The target is a DUF1433 domain-containing protein from Paenibacillus, and the sequence shown may be a single domain of it. Its site is a surface of beta strands rich in tyrosines and polar side chains, together with a helix and a loop.

Target sequence: MRYPTQTPVGNRNIRLLKYFSLLLLTLCTVTIATGCGGLSDKEAKTFYKKAIPIGQKYFQEHYDAEIIFTDYDINMPNSSTMFLYGYVKNDQTINISLSLDIPSMEIRSAKGPEDFIKKRIQ

The binder is a nanobody (VHH) with this starting sequence: EVQLVESGGGLVQAGGSLRLSCAASGFTFSKGATYWYRQAPGKEREWVAAIDRLDKPHYADSVKGRFTISRDNSKNTVYLQMNSLKPEDTAVYYCNVRLPRGGFDIDEYWGQGTQVTVSS

Backbone model:
Amino acid sequence: MRYPTQTPVGNRNIRLLKYFSLLLLTLCTVTIATGCGGLSDKEAKTFYKKAIPIGQKYFQEHYDAEIIFTDYDINMPNSSTMFLYGYVKNDQTINISLSLDIPSMEIRSAKGPEDFIKKRIQ
Amino acid sequence: EVQLVESGGGLVQAGGSLRLSCAASGFTFSKGATYWYRQAPGKEREWVAAIDRLDKPHYADSVKGRFTISRDNSKNTVYLQMNSLKPEDTAVYYCNVRLPRGGFDIDEYWGQGTQVTVSS
Repeated sequence: MRYPTQTPVGNRNIRLLKYFSLLLLTLCTVTIATGCGGLSDKEAKTFYKKAIPIGQKYFQEHYDAEIIFTDYDINMPNSSTMFLYGYVKNDQTINISLSLDIPSMEIRSAKGPEDFIKKRIQ
Repeated sequence: EVQLVESGGGLVQAGGSLRLSCAASGFTFSKGATYWYRQAPGKEREWVAAIDRLDKPHYADSVKGRFTISRDNSKNTVYLQMNSLKPEDTAVYYCNVRLPRGGFDIDEYWGQGTQVTVSS
């Protein structure tokens, strides 16, 4: 489950705290939840767009391969892991996938055919 | 249940055009990537085109500039417009989707195929 971002109420004693608390409750109920407490489709697509160049750089650096990503998935509810799916440019027989954490964009692991994966470059 | 049905194949003379359709049930095309493959008799199945999750098209070099893939989300249908057809394009054309089942596990679905025959 993703916690909503909370904005602290100012210590300046500007106005009625009860109205501000009611507004925060309504904003939370309006702005939350698509699916089982996971990301909205729009949020997931935004993370995917950020992940594409990161994944492409990873495969270029470690496999000397240019990847075309075509799809993504977010693991089951409460997951912070995104999976990217794609293929090696100009060789669609080499399908690969990449897992990475969101929102940090830290790469976790890559999967693909054994003879591609074993060519990993440090 | 995911089901894919291709249509629009047929016999056409070289230089002609055909439009293939792939209609889906149990799957929403806007939620994933869709691929077209083809297989000529005695040959391995080869990739032709894809439309990715962001609606960006991708093409094999052999069809680039002649074929156009598109998606109509209102009809839950993917199309392959094939122009300037050559005898080498003769094959059974297949629609394909890949659905993640969890993480690295992927289920793959194929239609039954539609025959395209290009006569010289």

Residues are numbered sequentially along each chain, not by an antibody scheme. Every structure and effect described here comes from computational prediction, not measurement. Each variant is compared with the reference, meaning the best design so far, and its mutations are kept only if it becomes the new reference.

## Variant 1: Ala33Lys

If Ala33Lys is made in CDR1, would you predict a stronger or weaker binder?

The prediction is a much weaker one. Ala33 rests against the target's Thr70, and with lysine the binder has no reliable placement. A long, charged side chain probably cannot fit where a methyl group sits.

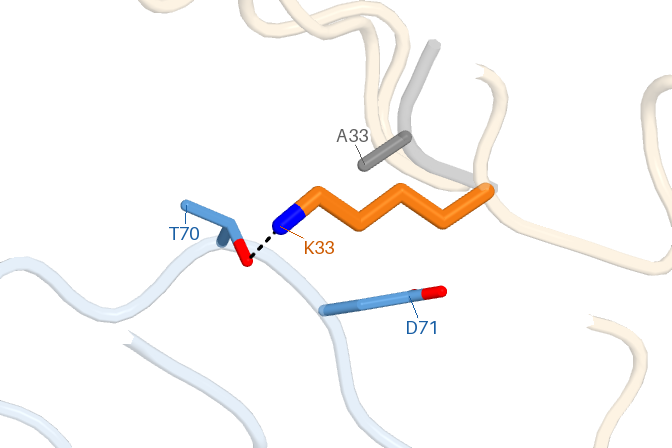
Ala33Lys beside target Thr70 and Asp71, with the old side chain gray, the new one orange and target residues blue. These views use one predicted model apiece and draw its polar contacts as dashes; a bond that most other predictions lack is treated as absent in the text.

## Variant 2: Gly32Tyr

What is the expected effect of Gly32Tyr, also in CDR1?

It is expected to diminish binding greatly. Gly32 only grazes the target's Asp71, and the tyrosine variant yields no convincing complex. There may be too little room for a ring.

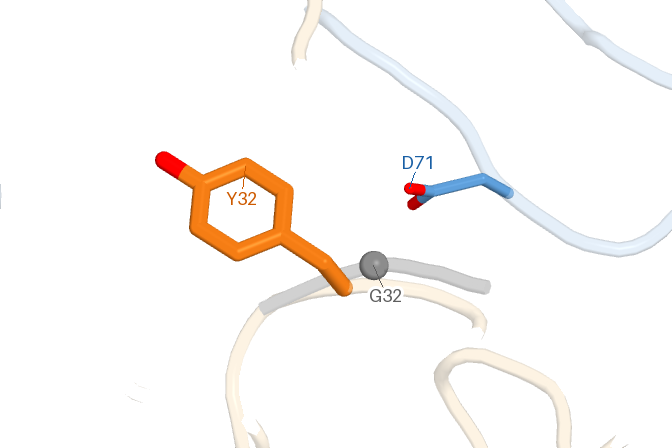
Gly32Tyr near target Asp71.

## Variant 3: Tyr35Thr

Does the CDR1 variant Tyr35Thr gain or lose affinity?

It gains predicted affinity and becomes the reference. Tyr35 hydrogen-bonds to the target's Thr70, whereas threonine merely brushes target Tyr87. The gains appear elsewhere: the binder's Trp47 now packs against target Ile68 and hydrogen-bonds to Tyr87, and the binder's Arg98 also meets Tyr87. Removing the bulky ring plausibly lets these neighbors settle closer.

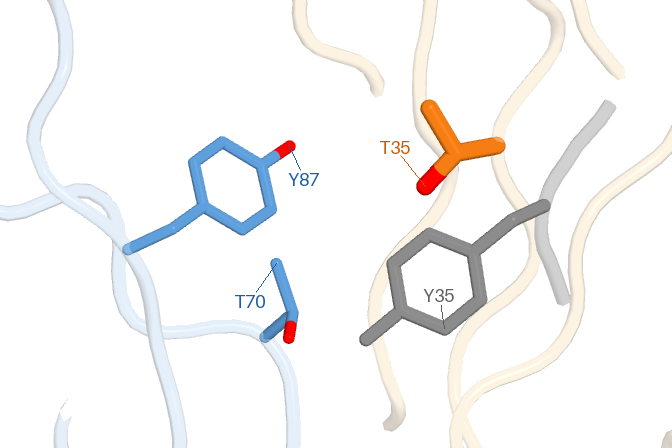
Tyr35Thr with target Thr70 and Tyr87.

## Variant 4: Leu54Ile

Does Leu54Ile in CDR2 improve recognition of the target?

No, predicted recognition worsens sharply. Both side chains lie against Lys45, Tyr48 and Lys49 of the target helix, but the binder shifts. Despite some new contacts, its Arg53 loses hydrogen bonds to the target backbone at Thr70 and Tyr72, and its Pro100 leaves target Tyr85. Isoleucine branches nearer the backbone, which may force the move.

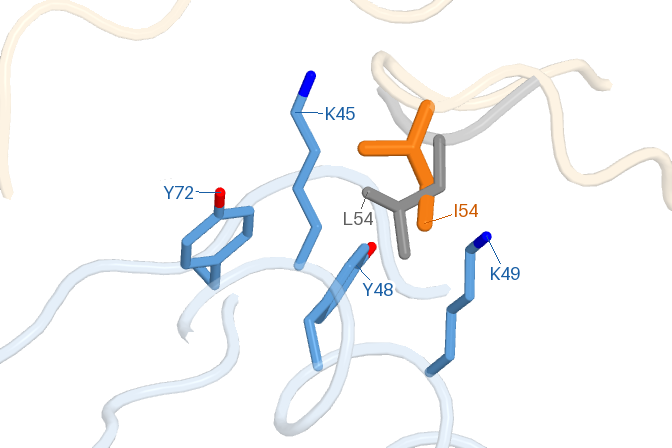
Leu54Ile with target Lys45, Tyr48, Lys49 and Tyr72, the old binder superposed on the new pose.

## Variant 5: His58Met

Suppose His58Met is introduced into CDR2. What happens to binding?

It is predicted to improve, and Met58 joins Thr35 in the reference. Both residues contact the target's Ile68, but flexible, nonpolar methionine probably suits that hydrocarbon side chain better. The binder's Asp52 also gains a hydrogen bond to target Tyr48.

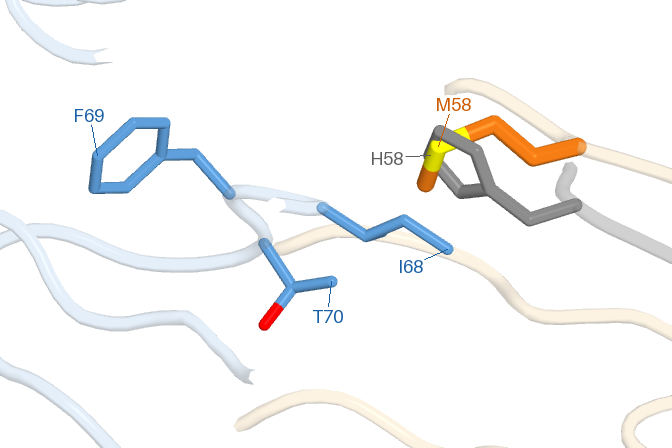
His58Met beside target Ile68, Phe69 and Thr70.

## Variant 6: Gly32Ile

You need a binder at least as good as the reference. Does Gly32Ile clear that bar?

No, it is predicted to fall far short. Glycine sits lightly against the target's Asp71, while isoleucine leaves the binding mode uncertain. As with tyrosine, bulk seems hard to accommodate at this point in CDR1.

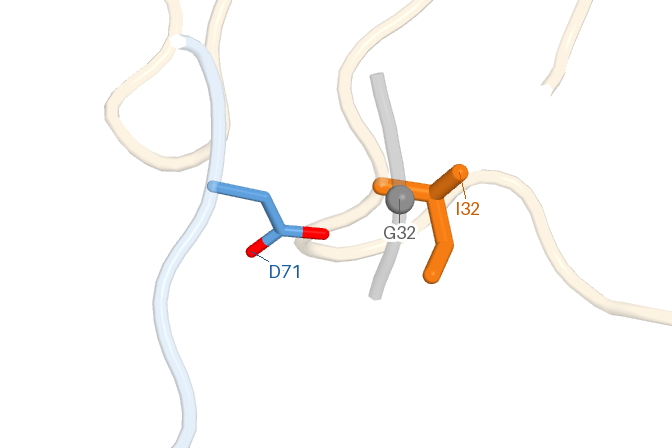
Gly32Ile near target Asp71, the variant superposed on the earlier design's pose.

## Variant 7: Lys31His

Would Lys31His in CDR1 make a stronger or weaker binder?

A much weaker one is predicted. Lys31 just reaches the target's Asp71, and histidine keeps no consistent contact. The binder shifts, losing hydrogen bonds from its Asp52, Phe104 and Glu108 to target Tyr48, Ser97 and Asn95, respectively. Lysine's positive charge may help orient the loop near the target's aspartates.

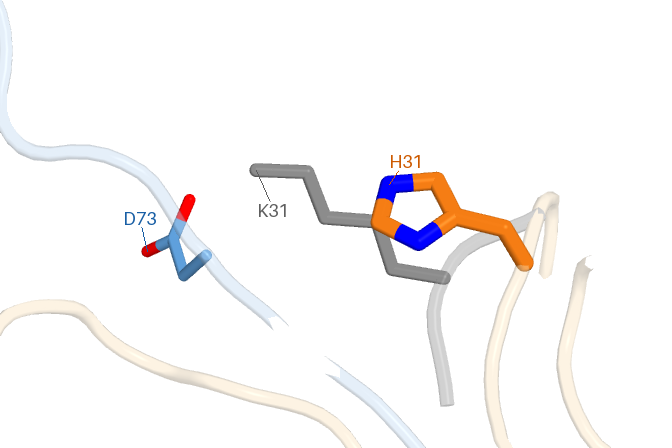
Lys31His with target Asp73.

## Variant 8: Arg98Tyr

What effect on binding do you expect from Arg98Tyr in CDR3?

Binding is expected to diminish greatly. Arg98 lies against the target's Tyr87 and hydrogen-bonds to its Asn95 and the backbone of Gln92. Tyrosine keeps the Tyr87 and Gln92 contacts but only packs against Asn95. Hydrogen bonds from the binder's Glu108 to Asn95 and from its Phe104 to target Ser97 also vanish, suggesting that arginine supports a wider polar network.

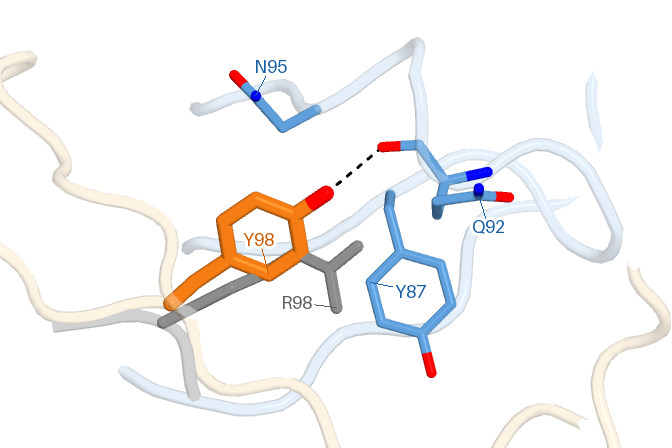
Arg98Tyr among target Tyr87, Gln92 and Asn95.

## Variant 9: Asp52Leu

Does the binder gain or lose affinity with Asp52Leu in CDR2?

It loses a great deal of predicted affinity. Leucine preserves the packing against the target's Thr70 but cannot replace aspartate's hydrogen bond to target Tyr48. That tyrosine's hydroxyl appears to need a polar partner.

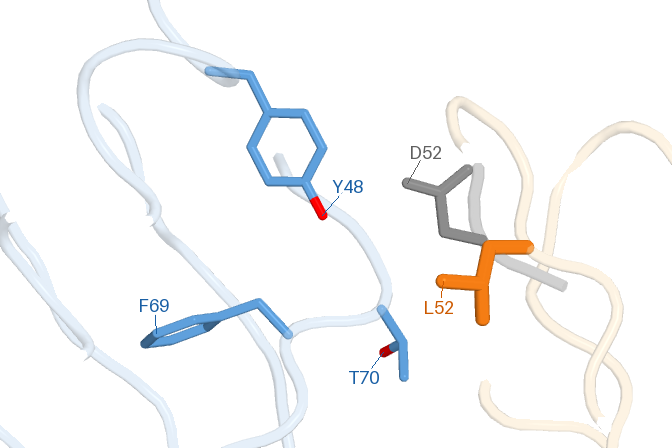
Asp52Leu with target Tyr48, Phe69 and Thr70.

## Variant 10: Thr35Tyr

Does Thr35Tyr, which restores the starting CDR1 residue, improve recognition?

No, modelled recognition becomes far worse. In the current reference, Thr35 hydrogen-bonds to the target's Tyr87, and with tyrosine no dependable complex emerges. The starting design does accommodate Tyr35 and differs from this variant only at position 58, so the cost of the ring seems to depend on its surroundings.

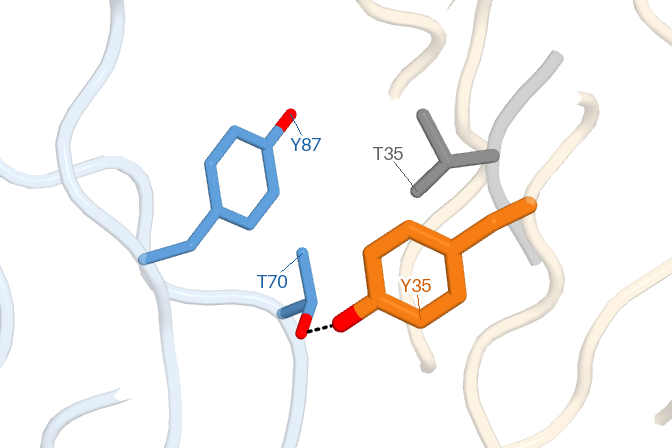
Thr35Tyr beside target Thr70 and Tyr87.

## Variant 11: Phe104Val

Suppose CDR3 receives Phe104Val. What happens to binding?

It is predicted to weaken severely. Phe104 spans the target's Phe83, Ser97, Ser99, Ser109 and Lys111, and its backbone hydrogen-bonds to Ser97. Valine instead touches target Asn95 and Ile96. Framework contacts rearrange, and the binder's Gly103 loses its backbone hydrogen bond to target Tyr85. Valine is probably too small to hold the loop across this broad patch.

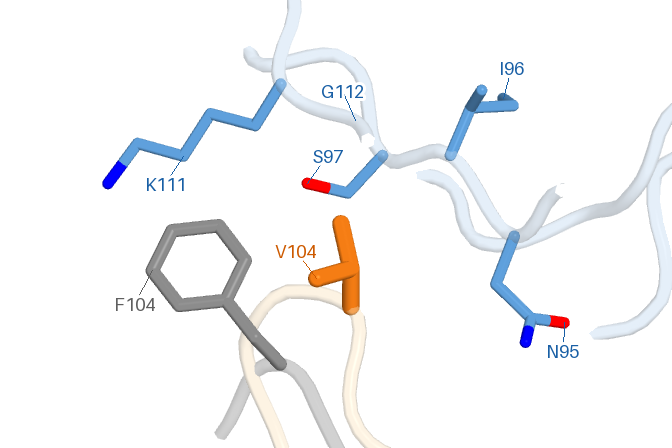
Phe104Val with target Asn95, Ile96, Ser97 and Lys111, the old binder superposed on the new pose.

## Variant 12: Gly102Lys

Is the CDR3 variant Gly102Lys at least as good as the reference?

No, it is predicted to fall short, though less drastically than the preceding variant. Gly102 skims the target's Asp73, Asn75 and Tyr85. Lysine finds no lasting partner despite the nearby aspartate, while the binder's Phe104 adds a contact with target Leu98. The contacts do not clearly explain the loss; glycine's flexibility may matter.

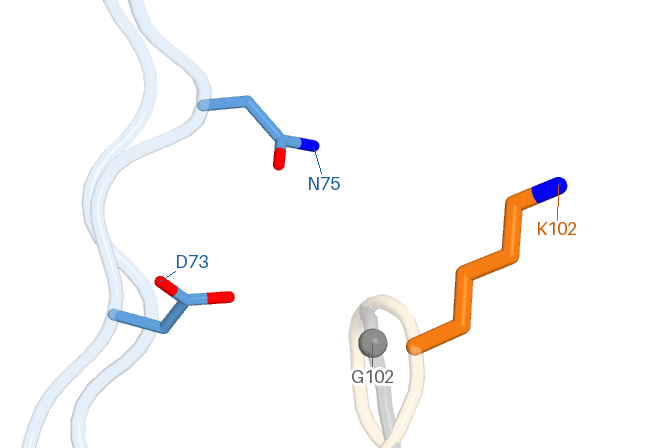
Gly102Lys near target Asp73 and Asn75.

## Variant 13: Gly32Ala and Asp105Tyr

If Gly32Ala in CDR1 and Asp105Tyr in CDR3 are made together, is the binder stronger or weaker?

It is predicted to be stronger, and both mutations enter the reference. Ala32 has no persistent contact, where glycine grazes the target's Asp71. Position 105 trades a salt bridge with target Lys111 for a hydrogen bond plus packing, as a tyrosine can engage both a lysine's amino group and its hydrocarbon stem. The binder's framework residues Arg45 and Trp47 gain contacts with target Gln92 and Lys89, respectively, while its Arg98 loses the bond to the Gln92 backbone. Neither mutation is tested alone, so the credit belongs to the pair.

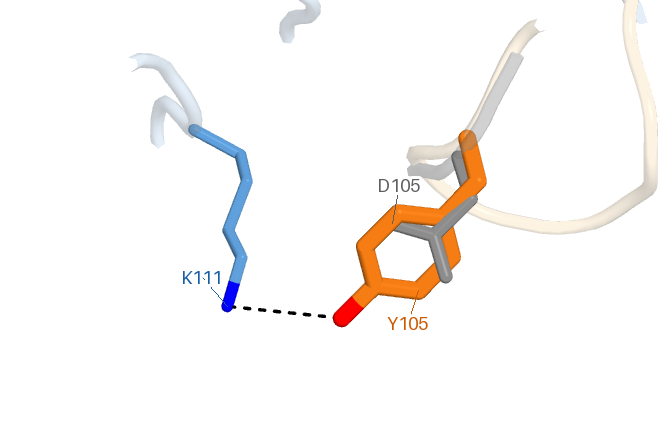
Asp105Tyr beside target Lys111.

## Variant 14: Leu54Tyr and Phe104Tyr

Do Leu54Tyr in CDR2 and Phe104Tyr in CDR3 together improve recognition?

No, predicted recognition worsens greatly. In the reference, Leu54 sits on the target helix and Phe104 on the strands around target Phe83, but the double variant cannot be placed with confidence. Either the larger side chain at 54 or the added hydroxyl at 104 could disturb the fit, and their effects cannot be separated.

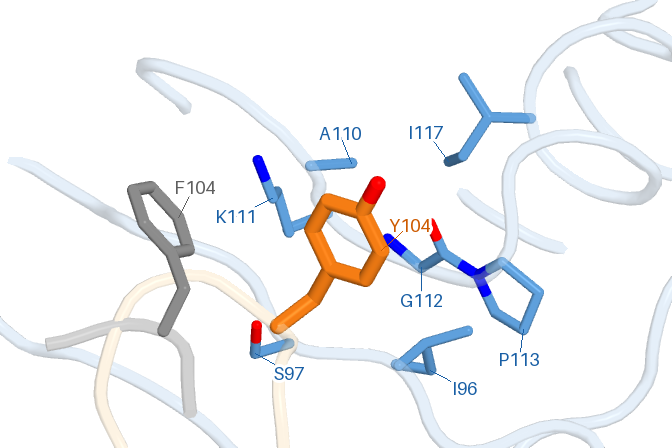
Phe104Tyr with target Ile96, Ser97, Ala110 and Lys111, the variant superposed on the earlier design's pose.

## Variant 15: Pro100Leu

Does Pro100Leu in CDR3 bring a gain or a loss of affinity?

It brings a large computed loss. Pro100 nestles against the target's Asp71 and Tyr85, and leucine gives no trustworthy arrangement. Proline's compact ring may both fit this spot and restrain the loop.

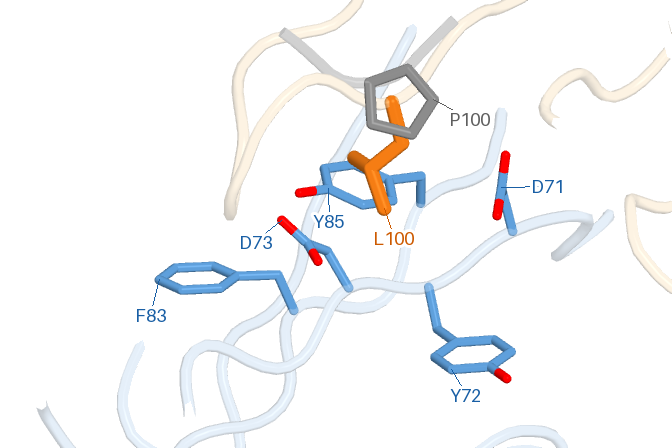
Pro100Leu with target Asp71, Asp73, Phe83 and Tyr85, the variant superposed on the earlier design's pose.

## Variant 16: Pro100Gln

Does a polar side chain at the same position, Pro100Gln, improve recognition?

No, recognition is predicted to be far poorer. Glutamine could in principle hydrogen-bond to proline's partners, target Asp71 and Tyr85, yet no well-defined complex appears. Losses with both polar and nonpolar replacements point to proline's shape or rigidity.

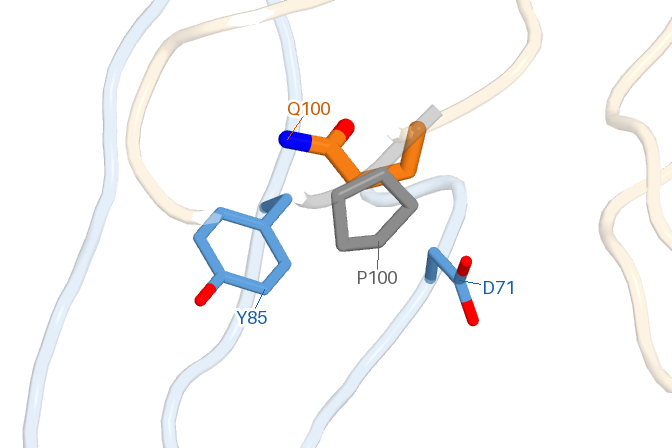
Pro100Gln beside target Asp71 and Tyr85.

## Variant 17: Leu54Lys

Suppose Leu54Lys is introduced into CDR2. What happens to binding?

It is expected to weaken greatly. Leucine lies against the target's Lys45, Tyr48 and Lys49, and with lysine the binder's position becomes uncertain. Repulsion from the two target lysines is plausible, although the isoleucine result suggests that shape matters here too.

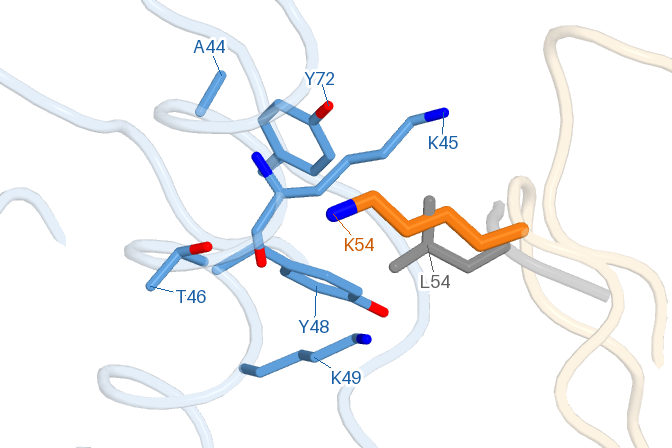
Leu54Lys with target Lys45, Tyr48, Lys49 and Tyr72, the variant superposed on the earlier design's pose.

## The resulting design

The best design is variant 13, which carries Gly32Ala, Tyr35Thr, His58Met and Asp105Tyr. It is predicted to bind far better than the starting nanobody, and its interface is modelled with confidence.

Final sequence: EVQLVESGGGLVQAGGSLRLSCAASGFTFSKAATTWYRQAPGKEREWVAAIDRLDKPMYADSVKGRFTISRDNSKNTVYLQMNSLKPEDTAVYYCNVRLPRGGFYIDEYWGQGTQVTVSS

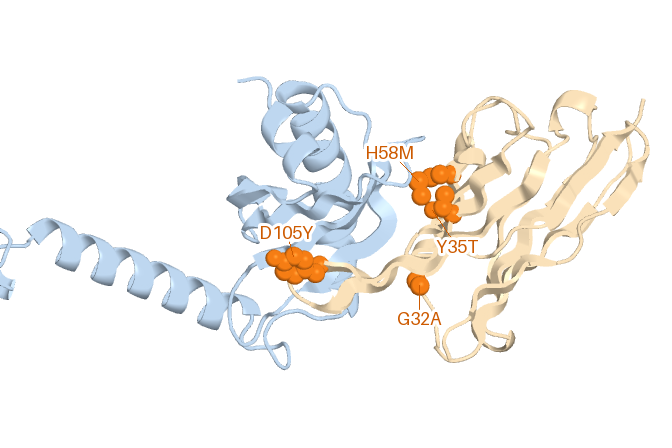
The whole final complex, with the target pale blue, the binder pale orange and side chains that differ from the start as orange spheres.

## What this target wants from a binder

In CDR2, the predictions favor leucine at 54 against the target helix, a hydrogen-bonding aspartate at 52 for target Tyr48, and nonpolar methionine at 58 on target Ile68. The binder's Arg53, never mutated, adds hydrogen bonds to the target backbone and a salt bridge to target Asp71.

Across the target's strands, they favor a CDR3 with arginine at 98 for Tyr87 and Asn95, proline at 100 against Asp71 and Tyr85, glycine at 102, and a broad phenylalanine ring at 104. Tyrosine at 105, facing target Lys111, is favored in combination with alanine at 32.

In CDR1, they favor lysine at 31 and small residues at 32, 33 and 35, where threonine can hydrogen-bond to target Tyr87. They argue against bulk at those small positions, added lysines at 33, 54 or 102, removing the hydrogen bonds made by 52 and 98, replacing Pro100, and shrinking Phe104. Even a seemingly conservative exchange of leucine for isoleucine at 54 carries a large predicted cost.